# Designing a nanobody against a FaeA-like protein

The target was a FaeA-like family protein from Yersinia intermedia.

Target sequence: MQKEAVKTARSERQVTQVYGVLSTLCAQRYGPDGEIPPQSAWPKTRDIADLCDISIYLSRQVLLTLVARCKVQVTPHSINNSLRWFIIENKGTVVQGE

Starting nanobody, numbered sequentially along the chain: QVQLQESGGGLVQAGGSLRLSCAASGSISNIVLMGWYRQAPGKEREFVAGIFPSGGTLYADSVKGRFTISRDNDTVYLQMNSLKPEDTAVYYCAARAFLNVKVLELKTYWGQGTQVTVSS

All the structures here, and the effects of each sequence change, were computed rather than measured.

## CDR2 and the target's Leu51

The first mutant carried G56Y, and its predicted engagement with the target faded sharply relative to the starting template. The binder's Gly56, in CDR2, had only grazed the target's Leu51, whereas tyrosine lay against Asp50, Leu51 and Asp53. Elsewhere, the binder's Phe98 reached the target's Gly20, but its Leu58 let go of Leu25. Making room for the ring may have cost more than the new contacts returned.

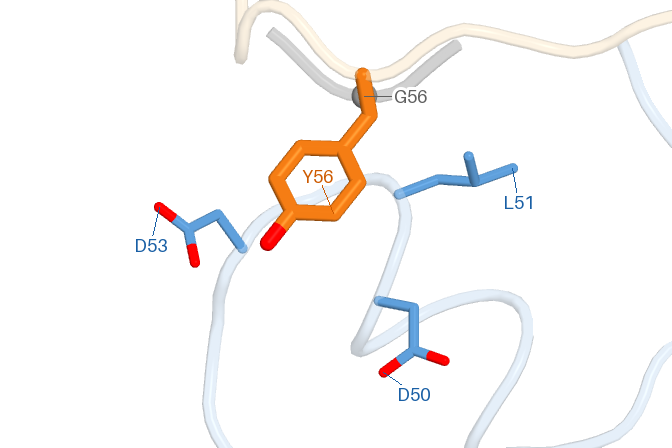
G56Y, with the old residue in gray, the new one in orange, and the target's Asp50, Leu51 and Asp53 in blue. In every panel, a dashed line is a polar contact in that particular model; the discussion ignores those that don't recur across predictions.

With S54L and L58F together, modelled binding weakened greatly. In the template, the binder's Ser54 hydrogen-bonded to the backbone of the target's Leu51 and rested against Cys52, while its Leu58 met Leu25. The mutant could not be placed reliably on the target. Leucine cannot make serine's side-chain hydrogen bond, and phenylalanine needs more room than leucine, so either substitution could have been responsible.

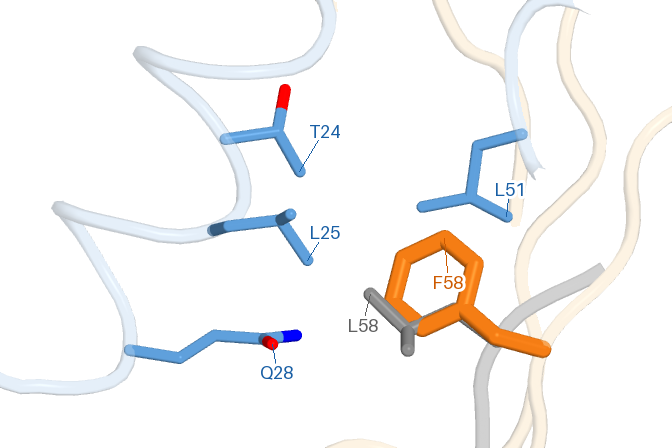
L58F beside the target's Thr24, Leu25, Gln28 and Leu51.

The predicted affinity conferred by F52P trailed the template's by a wide margin. The binder's Phe52 had covered the target's Val21, Thr24 and Leu51, a largely nonpolar patch well suited to an aromatic ring. With proline, no dependable binding arrangement emerged. Losing the ring probably mattered, and proline's constrained backbone may also have distorted CDR2.

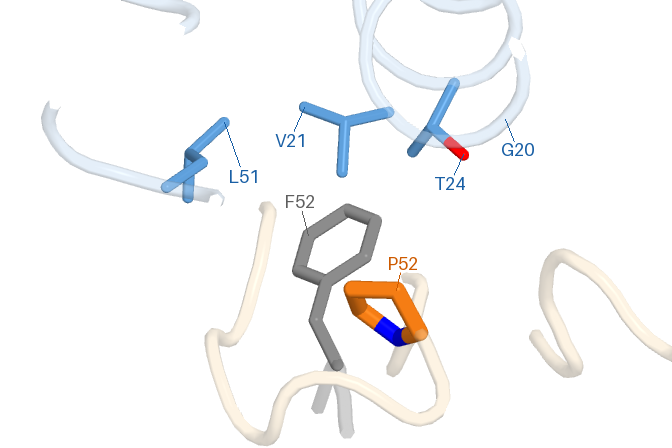
F52P with the target's Gly20, Val21, Thr24 and Leu51.

Let's talk about G56D. It badly hurt predicted binding, and the starting design remained the template. Where the binder's glycine had brushed the target's Leu51, aspartate left the position of the whole nanobody uncertain. Repulsion from the target's Asp50 and Asp53 is plausible, but uncharged tyrosine had fared badly too. The simpler inference was that this spot needed glycine's small size or backbone freedom.

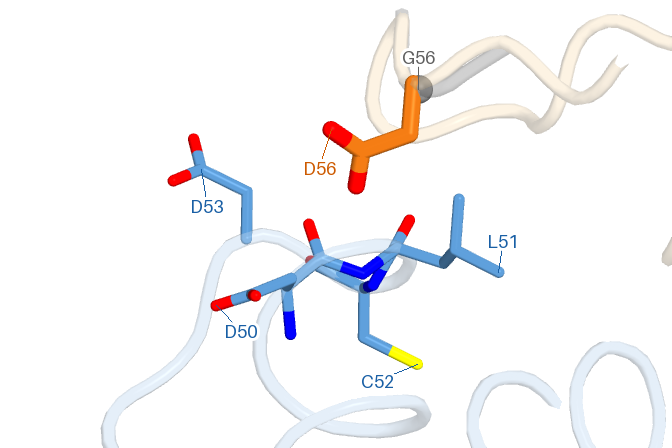
G56D overlaid on the earlier design's pose, near the target's Asp50, Leu51, Cys52 and Asp53.

## Around the target's Thr24

The R96E mutant's predicted engagement with the target intensified, and it became the template. The binder's Arg96, in CDR3, had hydrogen-bonded to Ser23 and Thr24 on a target helix. Glutamate kept only the bond to Thr24, whose hydroxyl is a natural partner for a carboxylate. The contacts alone did not explain the gain, though a shorter side chain or the reversed charge may have suited the site.

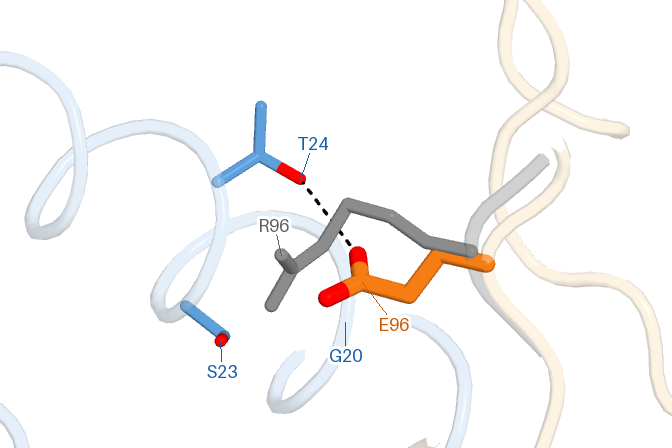
R96E next to the target's Gly20, Ser23 and Thr24.

With F52S, computed binding weakened. Serine traded the ring's contacts with the target's Val21, Thr24 and Leu51 for a hydrogen bond to the Leu51 backbone, and the nanobody shifted. The binder's Val32, Leu33 and Tyr37 picked up the target's Val21, Leu51 and Gln28, respectively. However, the binder's Ser54 lost its hold on Leu51 and Cys52, and its Glu96 lost the bond to Thr24. The rearrangement apparently could not replace the broad nonpolar cover of phenylalanine.

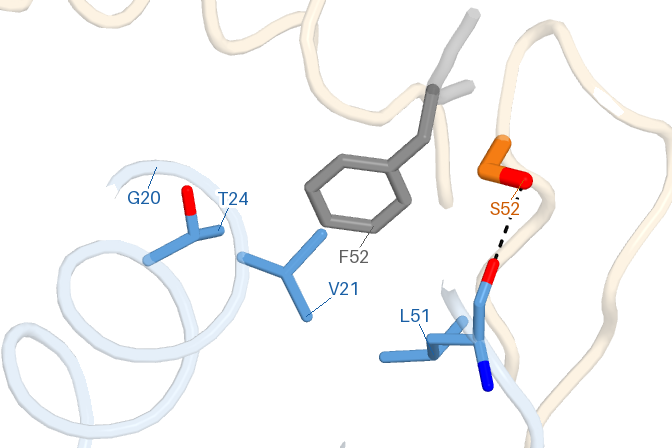
F52S among the target's Gly20, Val21, Thr24 and Leu51.

## Side chains in CDR2 and CDR3

The affinity predicted for S54I with L58V fell far below the template's. The binder's Ile54 lay against the target's Cys52 and Asp53, but had no hydroxyl to bond with the Leu51 backbone. Its shorter Val58 touched the target's Leu51 instead of Leu25. The missing hydrogen bond was a reasonable suspect, although the paired substitutions could not be separated.

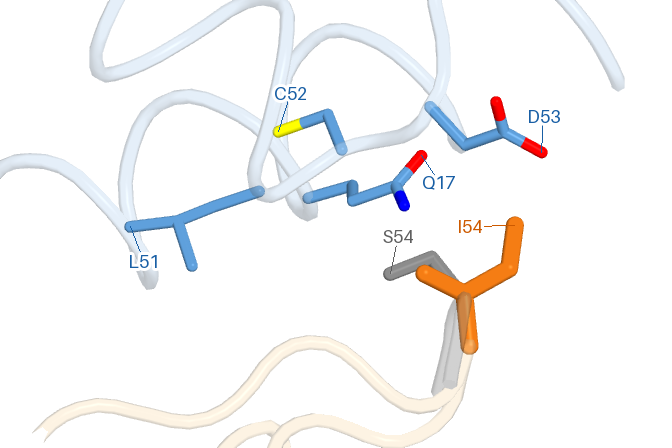
S54I near the target's Gln17, Leu51, Cys52 and Asp53.

Next came K102A, which helped predicted binding and joined R96E in the template. Neither lysine nor alanine at this CDR3 position of the binder touched the target consistently, so direct contacts offered no explanation. Like R96E, the substitution removed a positive charge from the loop. That, or a change in the loop's preferred shape, might have contributed.

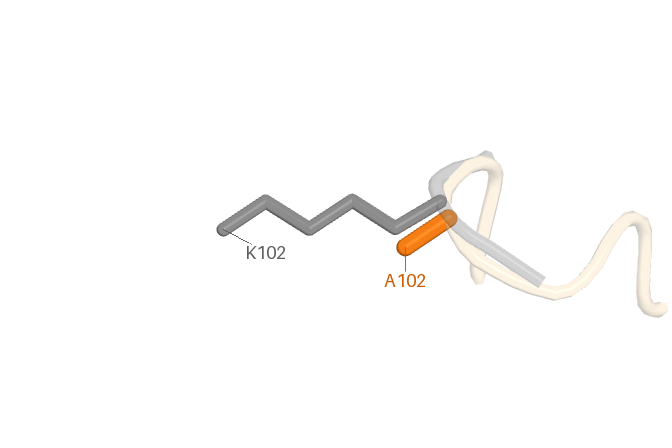
K102A, with no target residue near enough to be drawn.

The F52G mutant's modelled engagement with the target dropped steeply. In place of the ring spanning the target's Val21, Thr24 and Leu51, glycine offered only a faint touch on Leu51. The nanobody shifted, bringing its Leu58 onto the target's Leu51 while its Ser54 lost both the backbone hydrogen bond and the Cys52 contact. As with serine, removing the ring seemed to unseat its neighbors, suggesting that Phe52 held CDR2 in position.

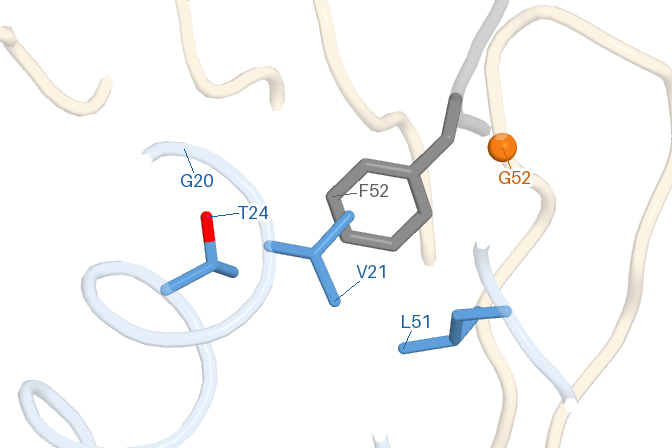
F52G with the target's Gly20, Val21, Thr24 and Leu51.

## CDR2 from position 52 to 58

With T57S and L58N, predicted binding became much weaker. The binder's Thr57 had only skimmed the target's Leu51, while its Leu58 sat against Leu25, and the mutant found no convincing placement. Polar asparagine is a poor chemical match for a leucine surface, which made it the likelier cause, but neither substitution was tested alone.

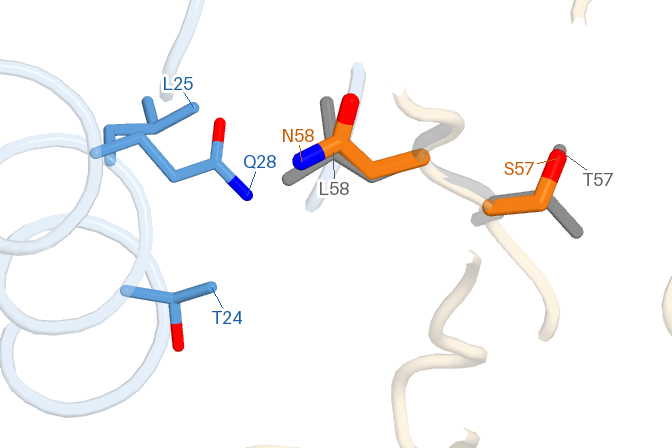
L58N and T57S overlaid on the earlier design's pose, with the target's Thr24, Leu25 and Gln28.

The computed affinity conferred by T57I roughly equaled the template's, and the substitution was not kept. Like threonine, isoleucine at this binder position made only marginal contact with the target's Leu51. Both residues branch close to the backbone, and with so little target surface in reach, exchanging a hydroxyl for more hydrocarbon probably mattered little.

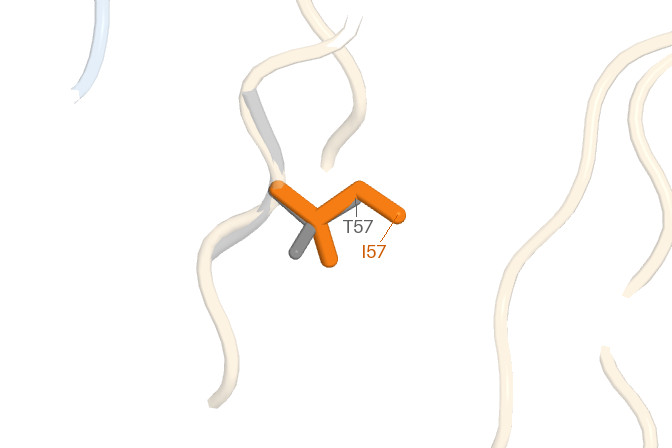
T57I, with no target residue close enough to appear.

Let's turn to L58I. It left predicted binding about the same, so the template kept its leucine. The binder's Leu58 had leaned on the target's Leu25, and isoleucine leaned on Leu51 instead. An equally large aliphatic side chain apparently exchanged one hydrophobic partner for another at little cost.

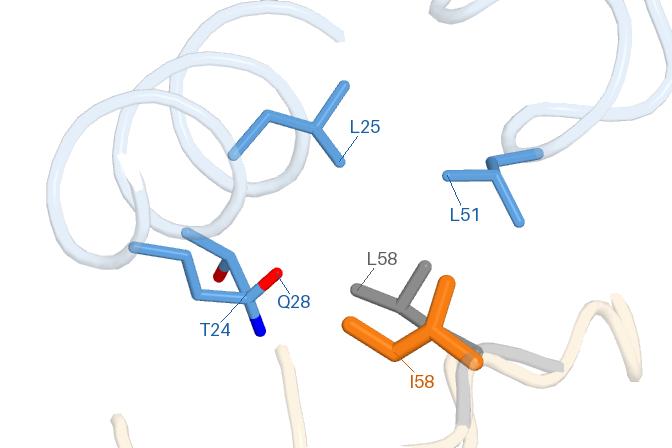
L58I beside the target's Thr24, Leu25, Gln28 and Leu51.

The mutant combining F52H and G56L lost much of its predicted engagement with the target. The binder's Phe52 had covered the target's Val21, Thr24 and Leu51, with Gly56 at the edge of Leu51, but the mutant's docking was too uncertain to assign contacts. Histidine is smaller and more polar than phenylalanine, and leucine added bulk in place of glycine. Either could have done the damage, given the earlier single substitutions at both positions.

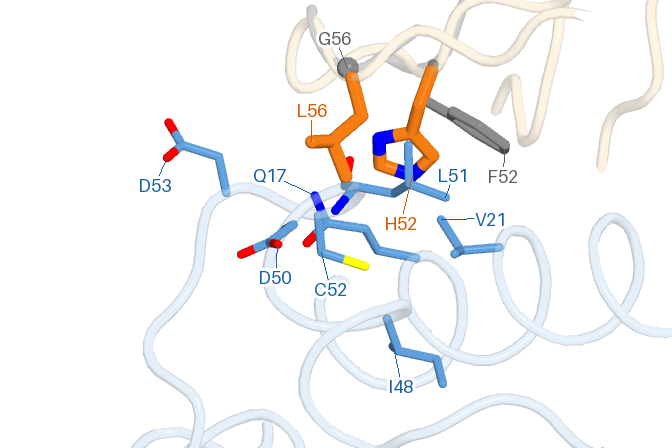
F52H and G56L overlaid on the earlier design's pose, with target residues including Val21, Asp50, Leu51 and Asp53.

With S54N and T57I, modelled binding weakened. The binder's Asn54 hydrogen-bonded to the backbones of the target's Leu51 and Cys52, where serine had bonded to Leu51 and nestled against Cys52. Its Ile57 still only grazed Leu51, and its Lys107 gained a contact with the target's Val95. Since T57I alone had been about neutral, asparagine was the likely cause. Serine's compact fit may have been worth more than extra hydrogen bonding.

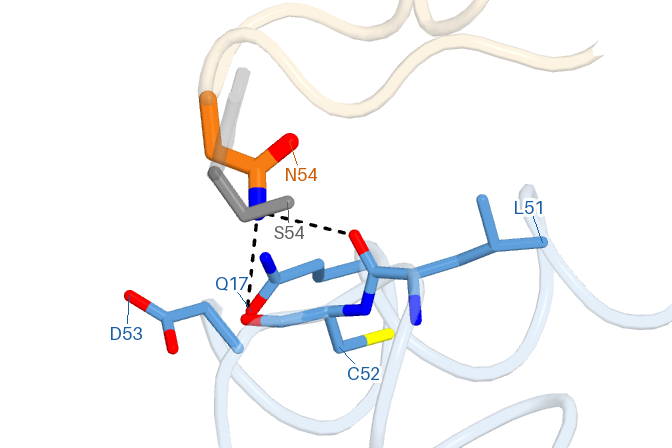
S54N near the target's Gln17, Leu51, Cys52 and Asp53.

## CDR3 and the target's Tyr19

The predicted affinity conferred by F98W with L106T about matched the template's, and neither substitution was carried forward. The binder's Phe98 had lain on the target's Thr16 and Tyr19, whereas tryptophan lay on Thr16 and Gly20. Its Thr106 gave up leucine's contact with Tyr19. The binder's Leu33 also left the target's Thr24, and its Val103 lost a backbone hydrogen bond to Lys71. The larger ring may have offset these losses, but the contacts did not settle why the outcome was level.

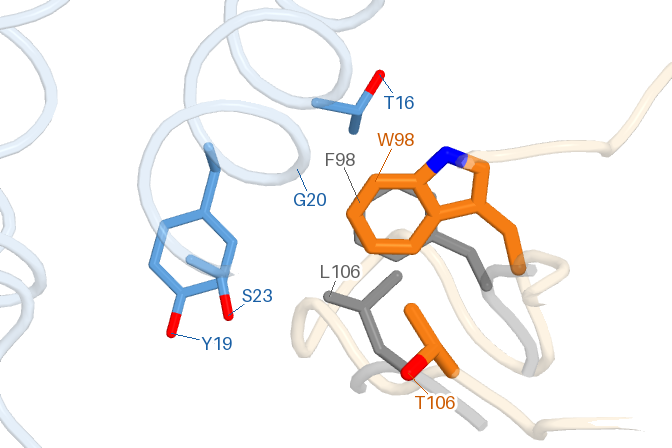
F98W and L106T with the target's Thr16, Tyr19, Gly20 and Ser23.

Now consider E96D with L106I. The pair helped predicted binding, and this mutant became the template. In the preceding template's model, the binder's Glu96 only brushed the target's Thr24, and aspartate did likewise. The binder's Ile106 preserved leucine's hydrophobic contact with the target's Tyr19, while its Leu58 added a contact with Leu51. These conservative changes may have let the nanobody settle more closely, though neither could be credited individually.

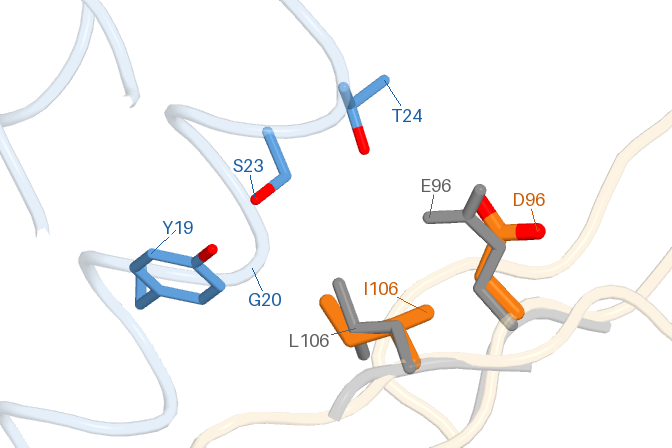
L106I and E96D beside the target's Tyr19, Gly20, Ser23 and Thr24.

## The whole interface

The best design overall carried R96D, K102A and L106I relative to the start. Its predicted binding was far better than the starting nanobody's, and its interface was modelled with confidence.

Final sequence: QVQLQESGGGLVQAGGSLRLSCAASGSISNIVLMGWYRQAPGKEREFVAGIFPSGGTLYADSVKGRFTISRDNDTVYLQMNSLKPEDTAVYYCAADAFLNVAVLEIKTYWGQGTQVTVSS

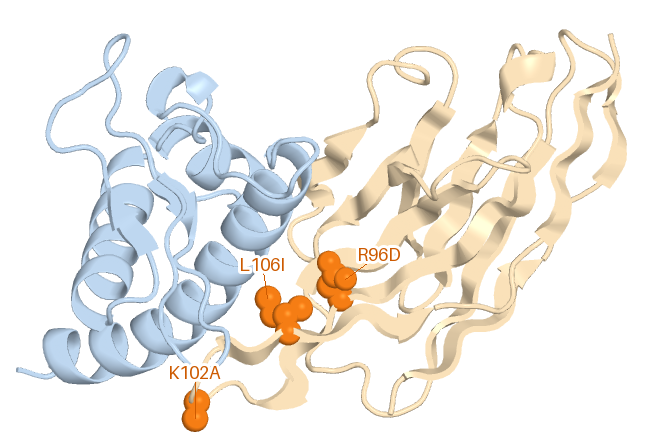
The whole final complex, with the target in pale blue, the binder in pale orange, and side chains that differ from the start as orange spheres.

In CDR2, the predictions favored phenylalanine at binder position 52 over the target's Val21, Thr24 and Leu51, and a compact serine at 54 bonded to the Leu51 backbone. They also favored glycine at 56 and leucine or isoleucine at 58, near the target's Leu25 and Leu51. Position 57 accepted threonine or isoleucine.

In CDR3, they favored an acidic residue over arginine at 96, and alanine over lysine at 102. The binder's hydrophobic Phe98, Leu104 and Ile106 gathered around the target's Tyr19, although the level result with Trp98 and Thr106 suggested some latitude there. The binder's Val103 made a backbone hydrogen bond to the target's Lys71, and its Val32, Leu33 and Phe47 met Gly20, Thr24 and Gln28, respectively. Those residues and Leu104 were never varied, so their importance remained untested.

Above all, the predictions argued against removing the ring at binder position 52, enlarging Ser54 or adding a side chain at 56, even when the replacement offered new contacts.